A threonine on a strand of CopC, a periplasmic copper homeostasis protein from Alphaproteobacteria, is the landmark of this target site. Near it lie a methionine and a phenylalanine, which offer nonpolar surface, and an aspartate, which offers negative charge. The binder is a nanobody of 115 residues.

Target sequence: MRRVFVSAAAALLVVAGAANAHPKLVSATPATNATVAKPARVTLRFSEKLMPKFSGADLMMTGMNGMKHAPMKVASAATVAPDGRTLVITPKSPLGAGTYSVAWHVVSADTHRITGNHAFAVK

Starting binder: EVQLVESGGGLVQTGDSLRLSCAASGSISDDDLMAWFRQAPGKQRELVARVESDGDTKYADFAKVRFTISRDTAKQTVYLQMSSLRPEDTAVYYCAVISRRPLYWGQGTQVTVSS

Structure prediction before any mutation:
């Protein structure tokens, strides 16, 4: 059986005006669903400049010891980097081994709002 | 929860002016962004104009000359003054409030511009 998972990400595109583009997530570190050791931060780079006041994220731990659990908020700060396009999520303490999700929302300089989630694991 | 109510739409002739209003019920932050969007039949919703709490504005290219956005913080109300209306301005006009996390939409008000 073949699964078509052509993603709901395309469905997040609310406005396609001829003169205006809306933000898209173009890269992330850690990469989506990657397992990494001791990441100092999560970075999410977007295709458009962001309005920092209206852009942010929450970091959640979603599992540990190989077991999923209800999302638990992890103390962190989210800021837009000086390039105006990268959302940087910095945990207040080093991340323990487990699975994580970043729930993000961004507003572009052209007032287009999109949301998403970004998952990764720490070993 | 915030509710937004648009008014001022209607049927007008090419060249006419209209002023749209949108009042927010419930508390919005003084630093929230207020905006007007529009959606013509068969088209995607597009930004018309926005205004930030410090008065900073941005307009879509089609609106820069003919439309003016303003807000009254005390009344929690945003306005769109539309001048020199054309048939291509026919659309449902939606008010939006963008807070730090929530996005609120109004129900929309119809503007129809006849030849």
């Amino acid at each position: 059986m073949r699964r078509v998972f052509v993603s709901a990400a395309a469905a997040l595109l609310v406005v396609a005006g001829a003169a205006n583009a809306h933000p898209k997530l173009v890269s992330a570190t850690p990469a989506t669903n990657a397992t990494v050791a001791k990441p100092a931060r999560v970075t999410l780079r977007f295709s458009e400049k962001l309005m920092p006041k209206f852009s942010g994220a929450d970091l959640m731990m979603t599992g540990m010891n190989g077991m999923k659990h209800a999302p638990m908020k992890v103390a962190s700060a989210a800021t837009v980097a000086p390039d105006g396009r990268t959302l940087v999520i910095t945990p207040k303490s080093p991340l323990g081994a487990g699975t994580y999700s970043v729930a993000w929302h961004v507003v572009s300089a052209d007032t287009h709002r999109i949301t998403g989630n970004h998952a990764f694991a720490v070993k | 929860e915030v509710q937004l109510v648009e008014s001022g739409g209607g049927l007008v002739q090419t060249g006419d002016s209209l002023r749209l209003s949108c009042a927010a019920s419930g508390s919005i932050s003084d630093d929230d962004l207020m905006a007007w969007f529009r959606q013509a039949p068969g088209k995607q919703r597009e930004l018309v104009a926005r205004v930030e709490s410090d008065g900073d504005t941005k307009y879509a290219d089609f609106a820069k000359v003919r439309f003016t956005i303003s807000r009254d913080t005390a009344k929690q109300t945003v306005y769109l003054q539309m001048s020199s209306l054309r048939p291509e301005d026919t659309a449902v006009y939606y008010c939006a409030v963008i807070s730090r996390r929530p996005l609120y939409w109004g129900q929309g008000t119809q503007v129809t511009v006849s030849s």

Every structure and every shift in binding described here is computed, and none is measured in the lab. Residues are numbered sequentially along each chain, not by an antibody scheme. Each trial alters the working design, meaning the best so far, and its changes carry forward only if predicted binding improves.

## Trial 1: R50L and S99H

The R50L, S99H variant is predicted to lose much of its affinity. In the binder's CDR2, R50 lies against target M51 and T111, hydrogen bonding to T111 and the backbone of A109. Binder S99, in CDR3, only grazes target F54. The variant has no reliable modelled placement. A leucine side chain cannot form arginine's hydrogen bonds, a likely cost, although the histidine may contribute.

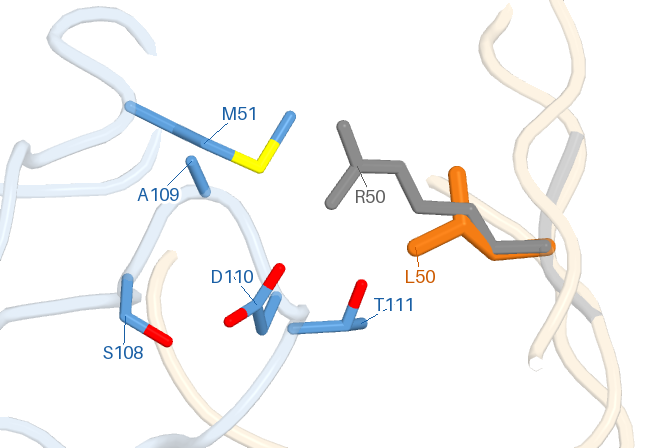
R50L overlaid on the earlier pose, with the old side chain gray, the new one orange, and target residues including M51, A109 and T111 blue. In every panel, a dashed line is a polar contact in that particular model; only those that persist from model to model count as bonds in the text.

## Trial 2: D31T and R50L

Judged against the working design, D31T with R50L confers greatly diminished predicted binding. Binder D31, in CDR1, makes a backbone hydrogen bond to target K53, which threonine could in principle preserve. Again the binder's position is uncertain. Suspicion falls on R50L, the change shared with trial 1, though neither trial isolates it.

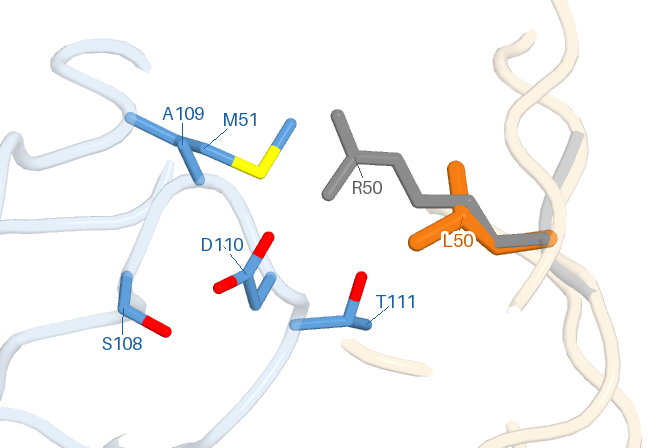
R50L overlaid on the earlier pose, beside target M51 and S108 through T111.

## Trial 3: K58H and R100D

The computed call for K58H with R100D is a loss of binding. Binder K58, in CDR2, forms a salt bridge with target D110, while R100, in CDR3, makes a backbone hydrogen bond to target H105. The new contacts cannot be read with confidence. Histidine is shorter than lysine and mostly neutral, so it probably weakens the bridge, but the charge reversal at 100 could also matter.

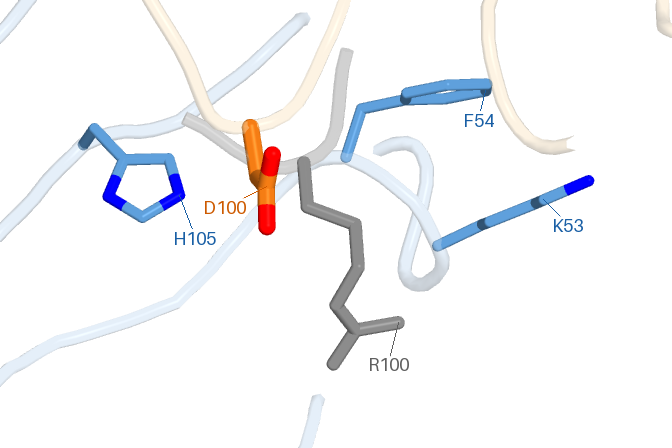
R100D with target K53, F54 and H105.

## Trial 4: L33F

Under L33F, predicted affinity moves sharply downward. Binder L33, in CDR1, nestles among target M51, F54 and T111. Phenylalanine is also hydrophobic, yet it yields no dependable complex. Its larger, rigid ring may simply not fit the space that leucine fills.

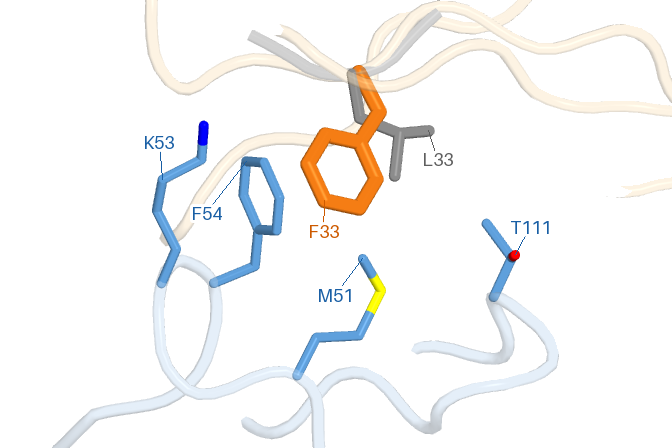
L33F overlaid on the earlier pose, among target M51, K53, F54 and T111.

## Trial 5: R100Y

Should R100Y be made, recognition of the target is expected to improve. Tyrosine keeps the backbone hydrogen bond to target H105 and adds contact with F54, G56 and H105. Glycine has no side chain, so G56 plausibly leaves room for a flat ring to settle near the two aromatic residues. The gain comes even though binder L33 loses contact with target T111, and binder R101 with target H105. R100Y joins the working design.

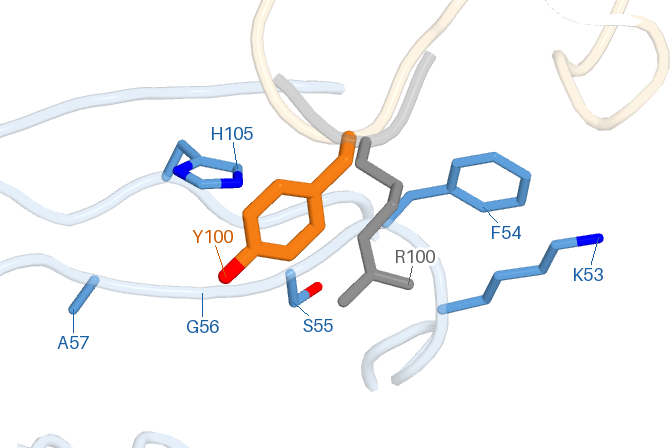
R100Y with target K53 through A57 and H105.

## Trial 6: L33I

If you make L33I, predicted binding goes down. In the working design, binder L33 rests on target F54. Isoleucine touches both F54 and M51, and binder I98 gains contact with target T111. These added contacts do not explain the loss. Isoleucine branches closer to the backbone, a shape that may sit less comfortably here.

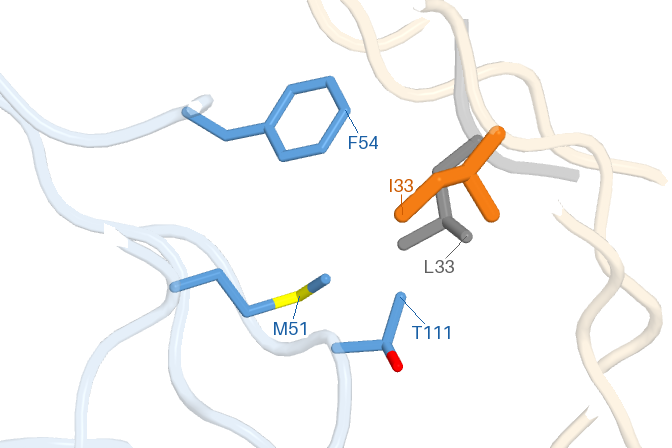
L33I with target M51, F54 and T111.

## Trial 7: R101L

The R101L variant suffers a large loss of predicted affinity. Binder R101, in CDR3, forms a salt bridge with target D58 and a backbone hydrogen bond to target R113, while sitting near the like charge of target K73. Leucine would remove both the attraction and the repulsion. The variant cannot be placed reliably, but the result suggests that arginine helps more than it hinders in this loop.

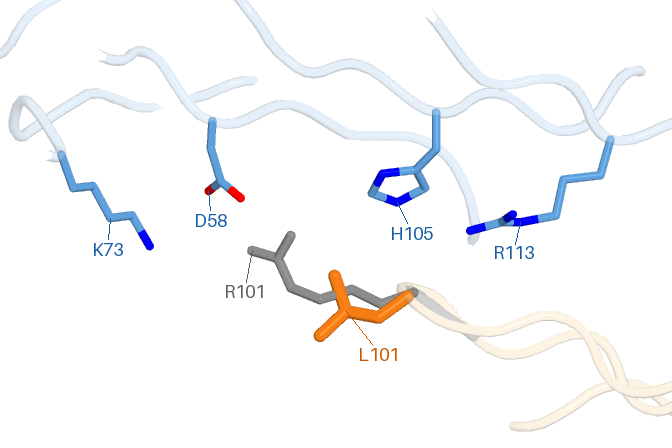
R101L overlaid on the earlier pose, near target D58, K73, H105 and R113.

## Trial 8: R101E

Compared with the working design, R101E confers far weaker modelled binding. Glutamate might pair with target K73, but it would also replace the salt bridge to target D58 with a meeting of negative charges. No trustworthy pose emerges, so we can only infer that K73 offers too little compensation.

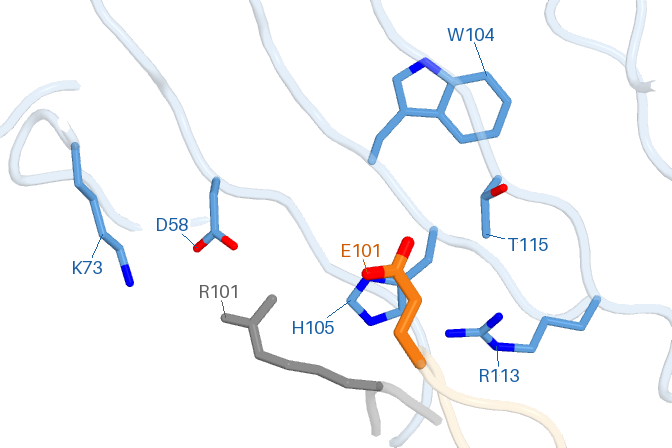
R101E overlaid on the earlier pose, with target residues including D58, K73, H105 and R113.

## Trial 9: R50I and S99R

The prediction for R50I with S99R is a large loss of binding. Isoleucine, like leucine, cannot reproduce the hydrogen bonds from binder R50 to target A109 and T111. Arginine at 99 also puts a long, charged side chain where serine just brushes target F54. Either could be responsible, and the modelled complex is too uncertain to tell.

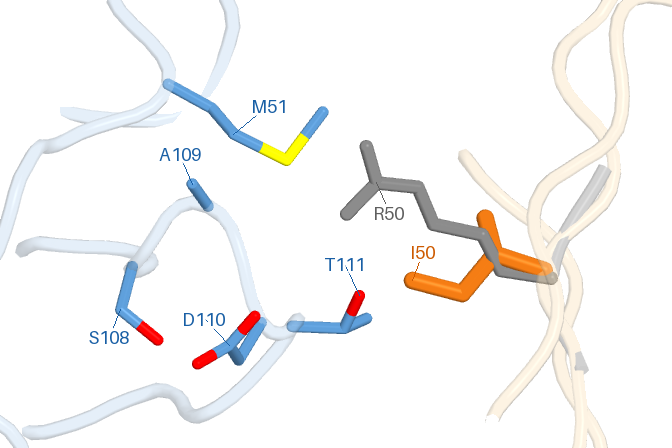
R50I overlaid on the earlier pose, beside target M51 and S108 through T111.

## Trial 10: L103R

Under L103R, computed affinity falls steeply. Binder L103, in CDR3, leans against target R113, whose side chain offers a nonpolar stem as well as a charged tip. The variant's placement is unresolved, but repulsion or crowding between two arginines is a reasonable explanation.

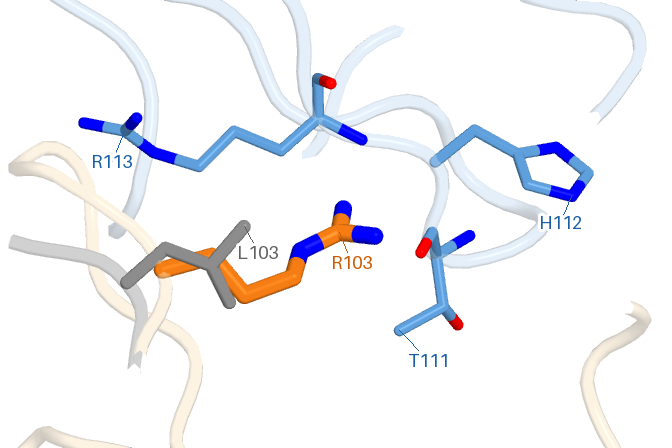
L103R overlaid on the earlier pose, near target T111, H112 and R113.

## Trial 11: S99T and L103T

With S99T and L103T, recognition of the target is predicted to improve. Binder position 99 goes from glancing contact with target F54 to a backbone hydrogen bond with target R113. Position 103 exchanges its nonpolar contact with R113 for a hydrogen bond, suggesting that a small polar partner suits this arginine.

Elsewhere, binder E52 gains a salt bridge to target K53, and binder I98 meets target V107 and T111. Binder R101 loses its backbone bond to R113 and is no longer close to target K73. Neither threonine can take the credit alone, and both enter the working design.

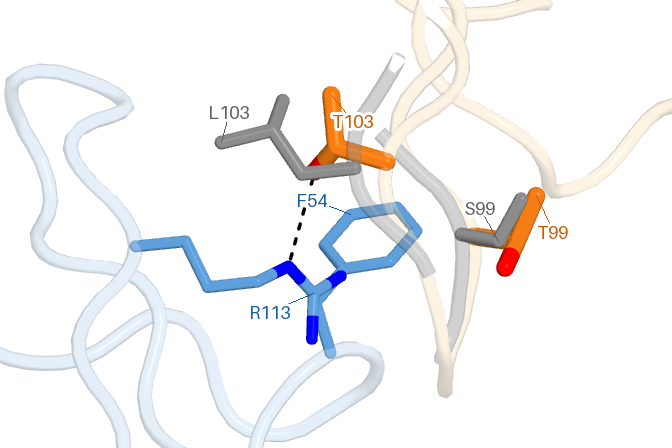
S99T and L103T with target F54 and R113.

## Trial 12: R101D

If you make R101D, predicted binding goes far down. At this stage binder R101 bridges to target D58 and both touches and hydrogen bonds to target H105. Aspartate is much shorter and would be expected to repel D58, though there is no credible pose to confirm this. The result agrees with those for leucine and glutamate, which also remove the positive charge.

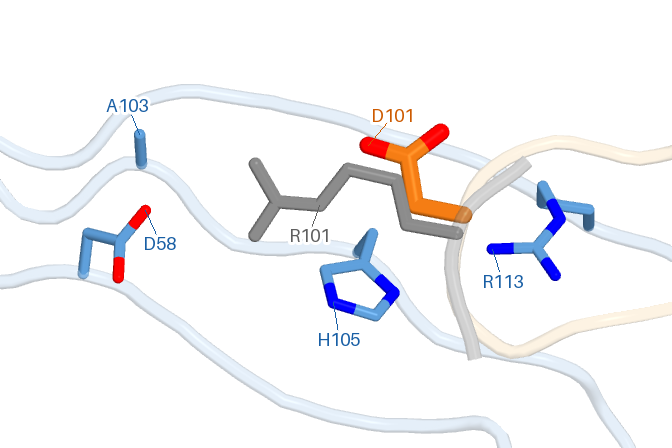
R101D overlaid on the earlier pose, near target D58, A103, H105 and R113.

## Trial 13: I98V and P102A

The I98V, P102A variant gains greatly in predicted affinity. In CDR3, valine keeps isoleucine's contacts with target F54 and V107 but gives up T111. Proline at 102 hardly reaches target R113, whereas alanine makes a backbone hydrogen bond to it. Alanine has the backbone NH that proline lacks and more freedom to turn, which may let the loop lie better along the target strand. The two changes are not tested separately.

Binder L33 also regains target T111, framework L47 reaches target D110, and binder K58 bonds to the backbone of target A109. Binder R101 loses its contacts with target D58 and H105, so those interactions appear dispensable in this version of the loop. Both changes carry forward.

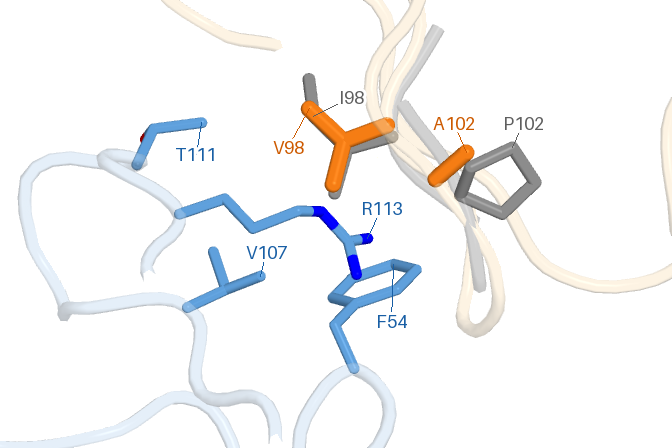
I98V and P102A with target F54, V107, T111 and R113.

## Trial 14: L33V and R50L

Judged against the working design, L33V with R50L confers much poorer predicted binding. Both original binder residues touch target M51 and T111, and L33 also meets target F54. Valine shortens the reach into that patch, while leucine forfeits the hydrogen bonds of R50. The binder finds no convincing position. Every replacement of R50 accompanies a large loss, though always alongside another change.

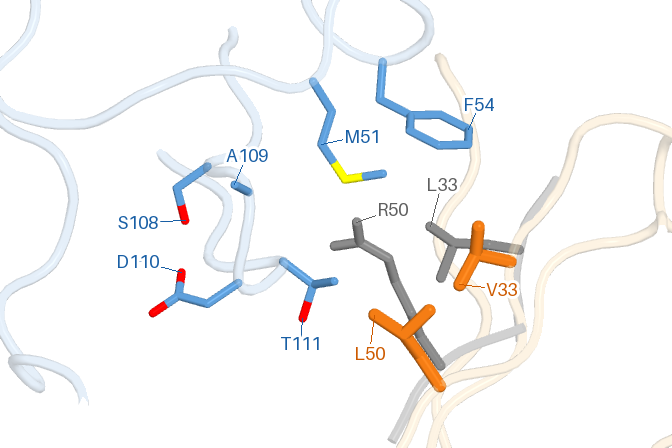
R50L and L33V with target residues including M51, F54, A109 and T111.

## Trial 15: D32S and Y100R

The computed call for D32S with Y100R is a loss of binding. Binder position 32, in CDR1, only skims target F54 with either residue. Y100 covers target F54, G56 and H105 and makes backbone hydrogen bonds to H105 and R113. Arginine retains only the H105 bond and turns to target K53, touching it and bonding to its backbone. Losing the ring is the likelier cause, consistent with trial 5.

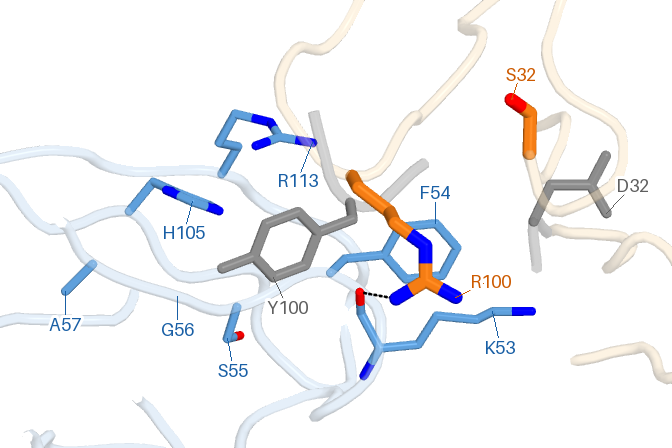
Y100R and D32S with target K53 through A57, H105 and R113.

## Trial 16: L33I and Y100F

Under L33I and Y100F, modelled affinity moves downward. Phenylalanine preserves tyrosine's ring contacts and backbone bonds. Isoleucine keeps target M51 and F54 but loses T111, and the salt bridge from binder E52 to target K53 disappears. Since L33I alone is unfavorable in trial 6, it may account for this result, leaving the value of tyrosine's hydroxyl unsettled.

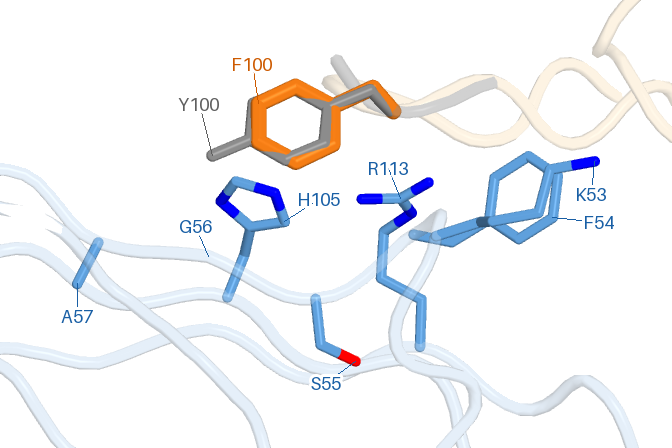
Y100F with target K53 through A57, H105 and R113.

## Trial 17: Y100R and A102P

Should Y100R and A102P be made, recognition is expected to deteriorate severely. Arginine keeps the backbone bonds to target H105 and R113 and bonds to the backbone of K53, but the ring contacts vanish. Proline loses alanine's backbone bond to R113. Renewed contacts from binder D31 to target K53, and from binder R101 to target D58 and H105, do not compensate. The drop exceeds that in trial 15, suggesting that proline adds a cost of its own.

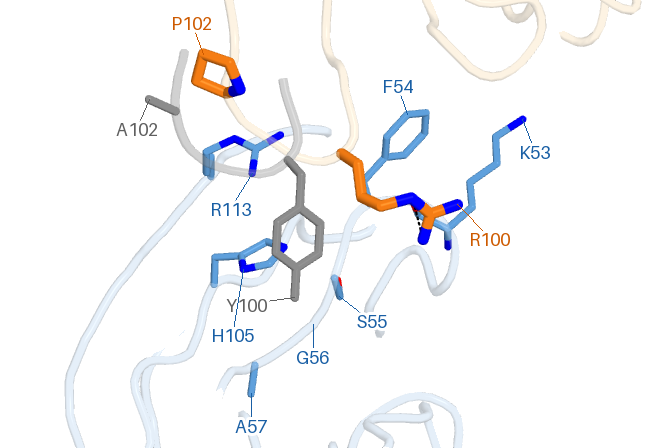
Y100R and A102P with target K53 through A57, H105 and R113.

## What this target wants

The best design overall comes from trial 13. It carries I98V, S99T, R100Y, P102A and L103T, all in CDR3, and is predicted to bind far better than the start, with a confidently modelled interface.

Final binder: EVQLVESGGGLVQTGDSLRLSCAASGSISDDDLMAWFRQAPGKQRELVARVESDGDTKYADFAKVRFTISRDTAKQTVYLQMSSLRPEDTAVYYCAVVTYRATYWGQGTQVTVSS

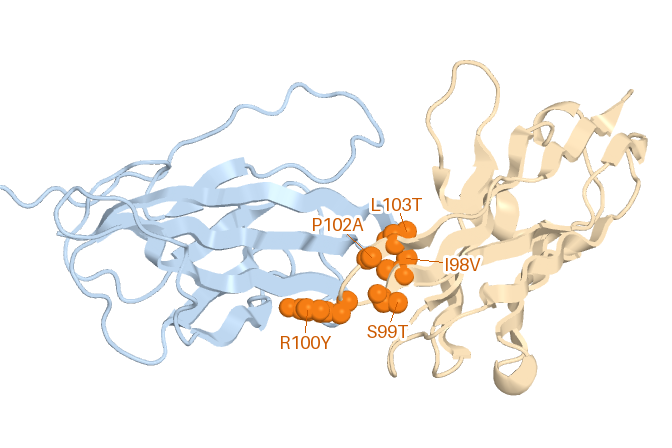
The whole final complex, with the target pale blue, the binder pale orange, and side chains that differ from the start as orange spheres.

Around target T111, the predictions favor keeping the binder's original residues: leucine at 33 against the M51 and F54 patch, arginine at 50 for hydrogen bonds to A109 and T111, and framework F37 and L47 for nonpolar contact. Binder K58 and E52 supply charges complementary to target D110 and K53.

In CDR3, they favor an aromatic ring at 100, with tyrosine the best supported, over target F54, G56 and H105. They also favor valine at 98 against target F54 and V107, together with small residues at 99, 102 and 103 that hydrogen bond to target R113, although that evidence comes from paired changes.

The predictions argue against a bulky ring or branching near the backbone at binder position 33, and against arginine at 103. Leucine or an acid at 101 is costly in the designs where R101 reaches target D58. Less directly, they argue against aliphatic replacements for R50 and against proline at 102, where the binder's backbone appears to need the freedom to bond with the target.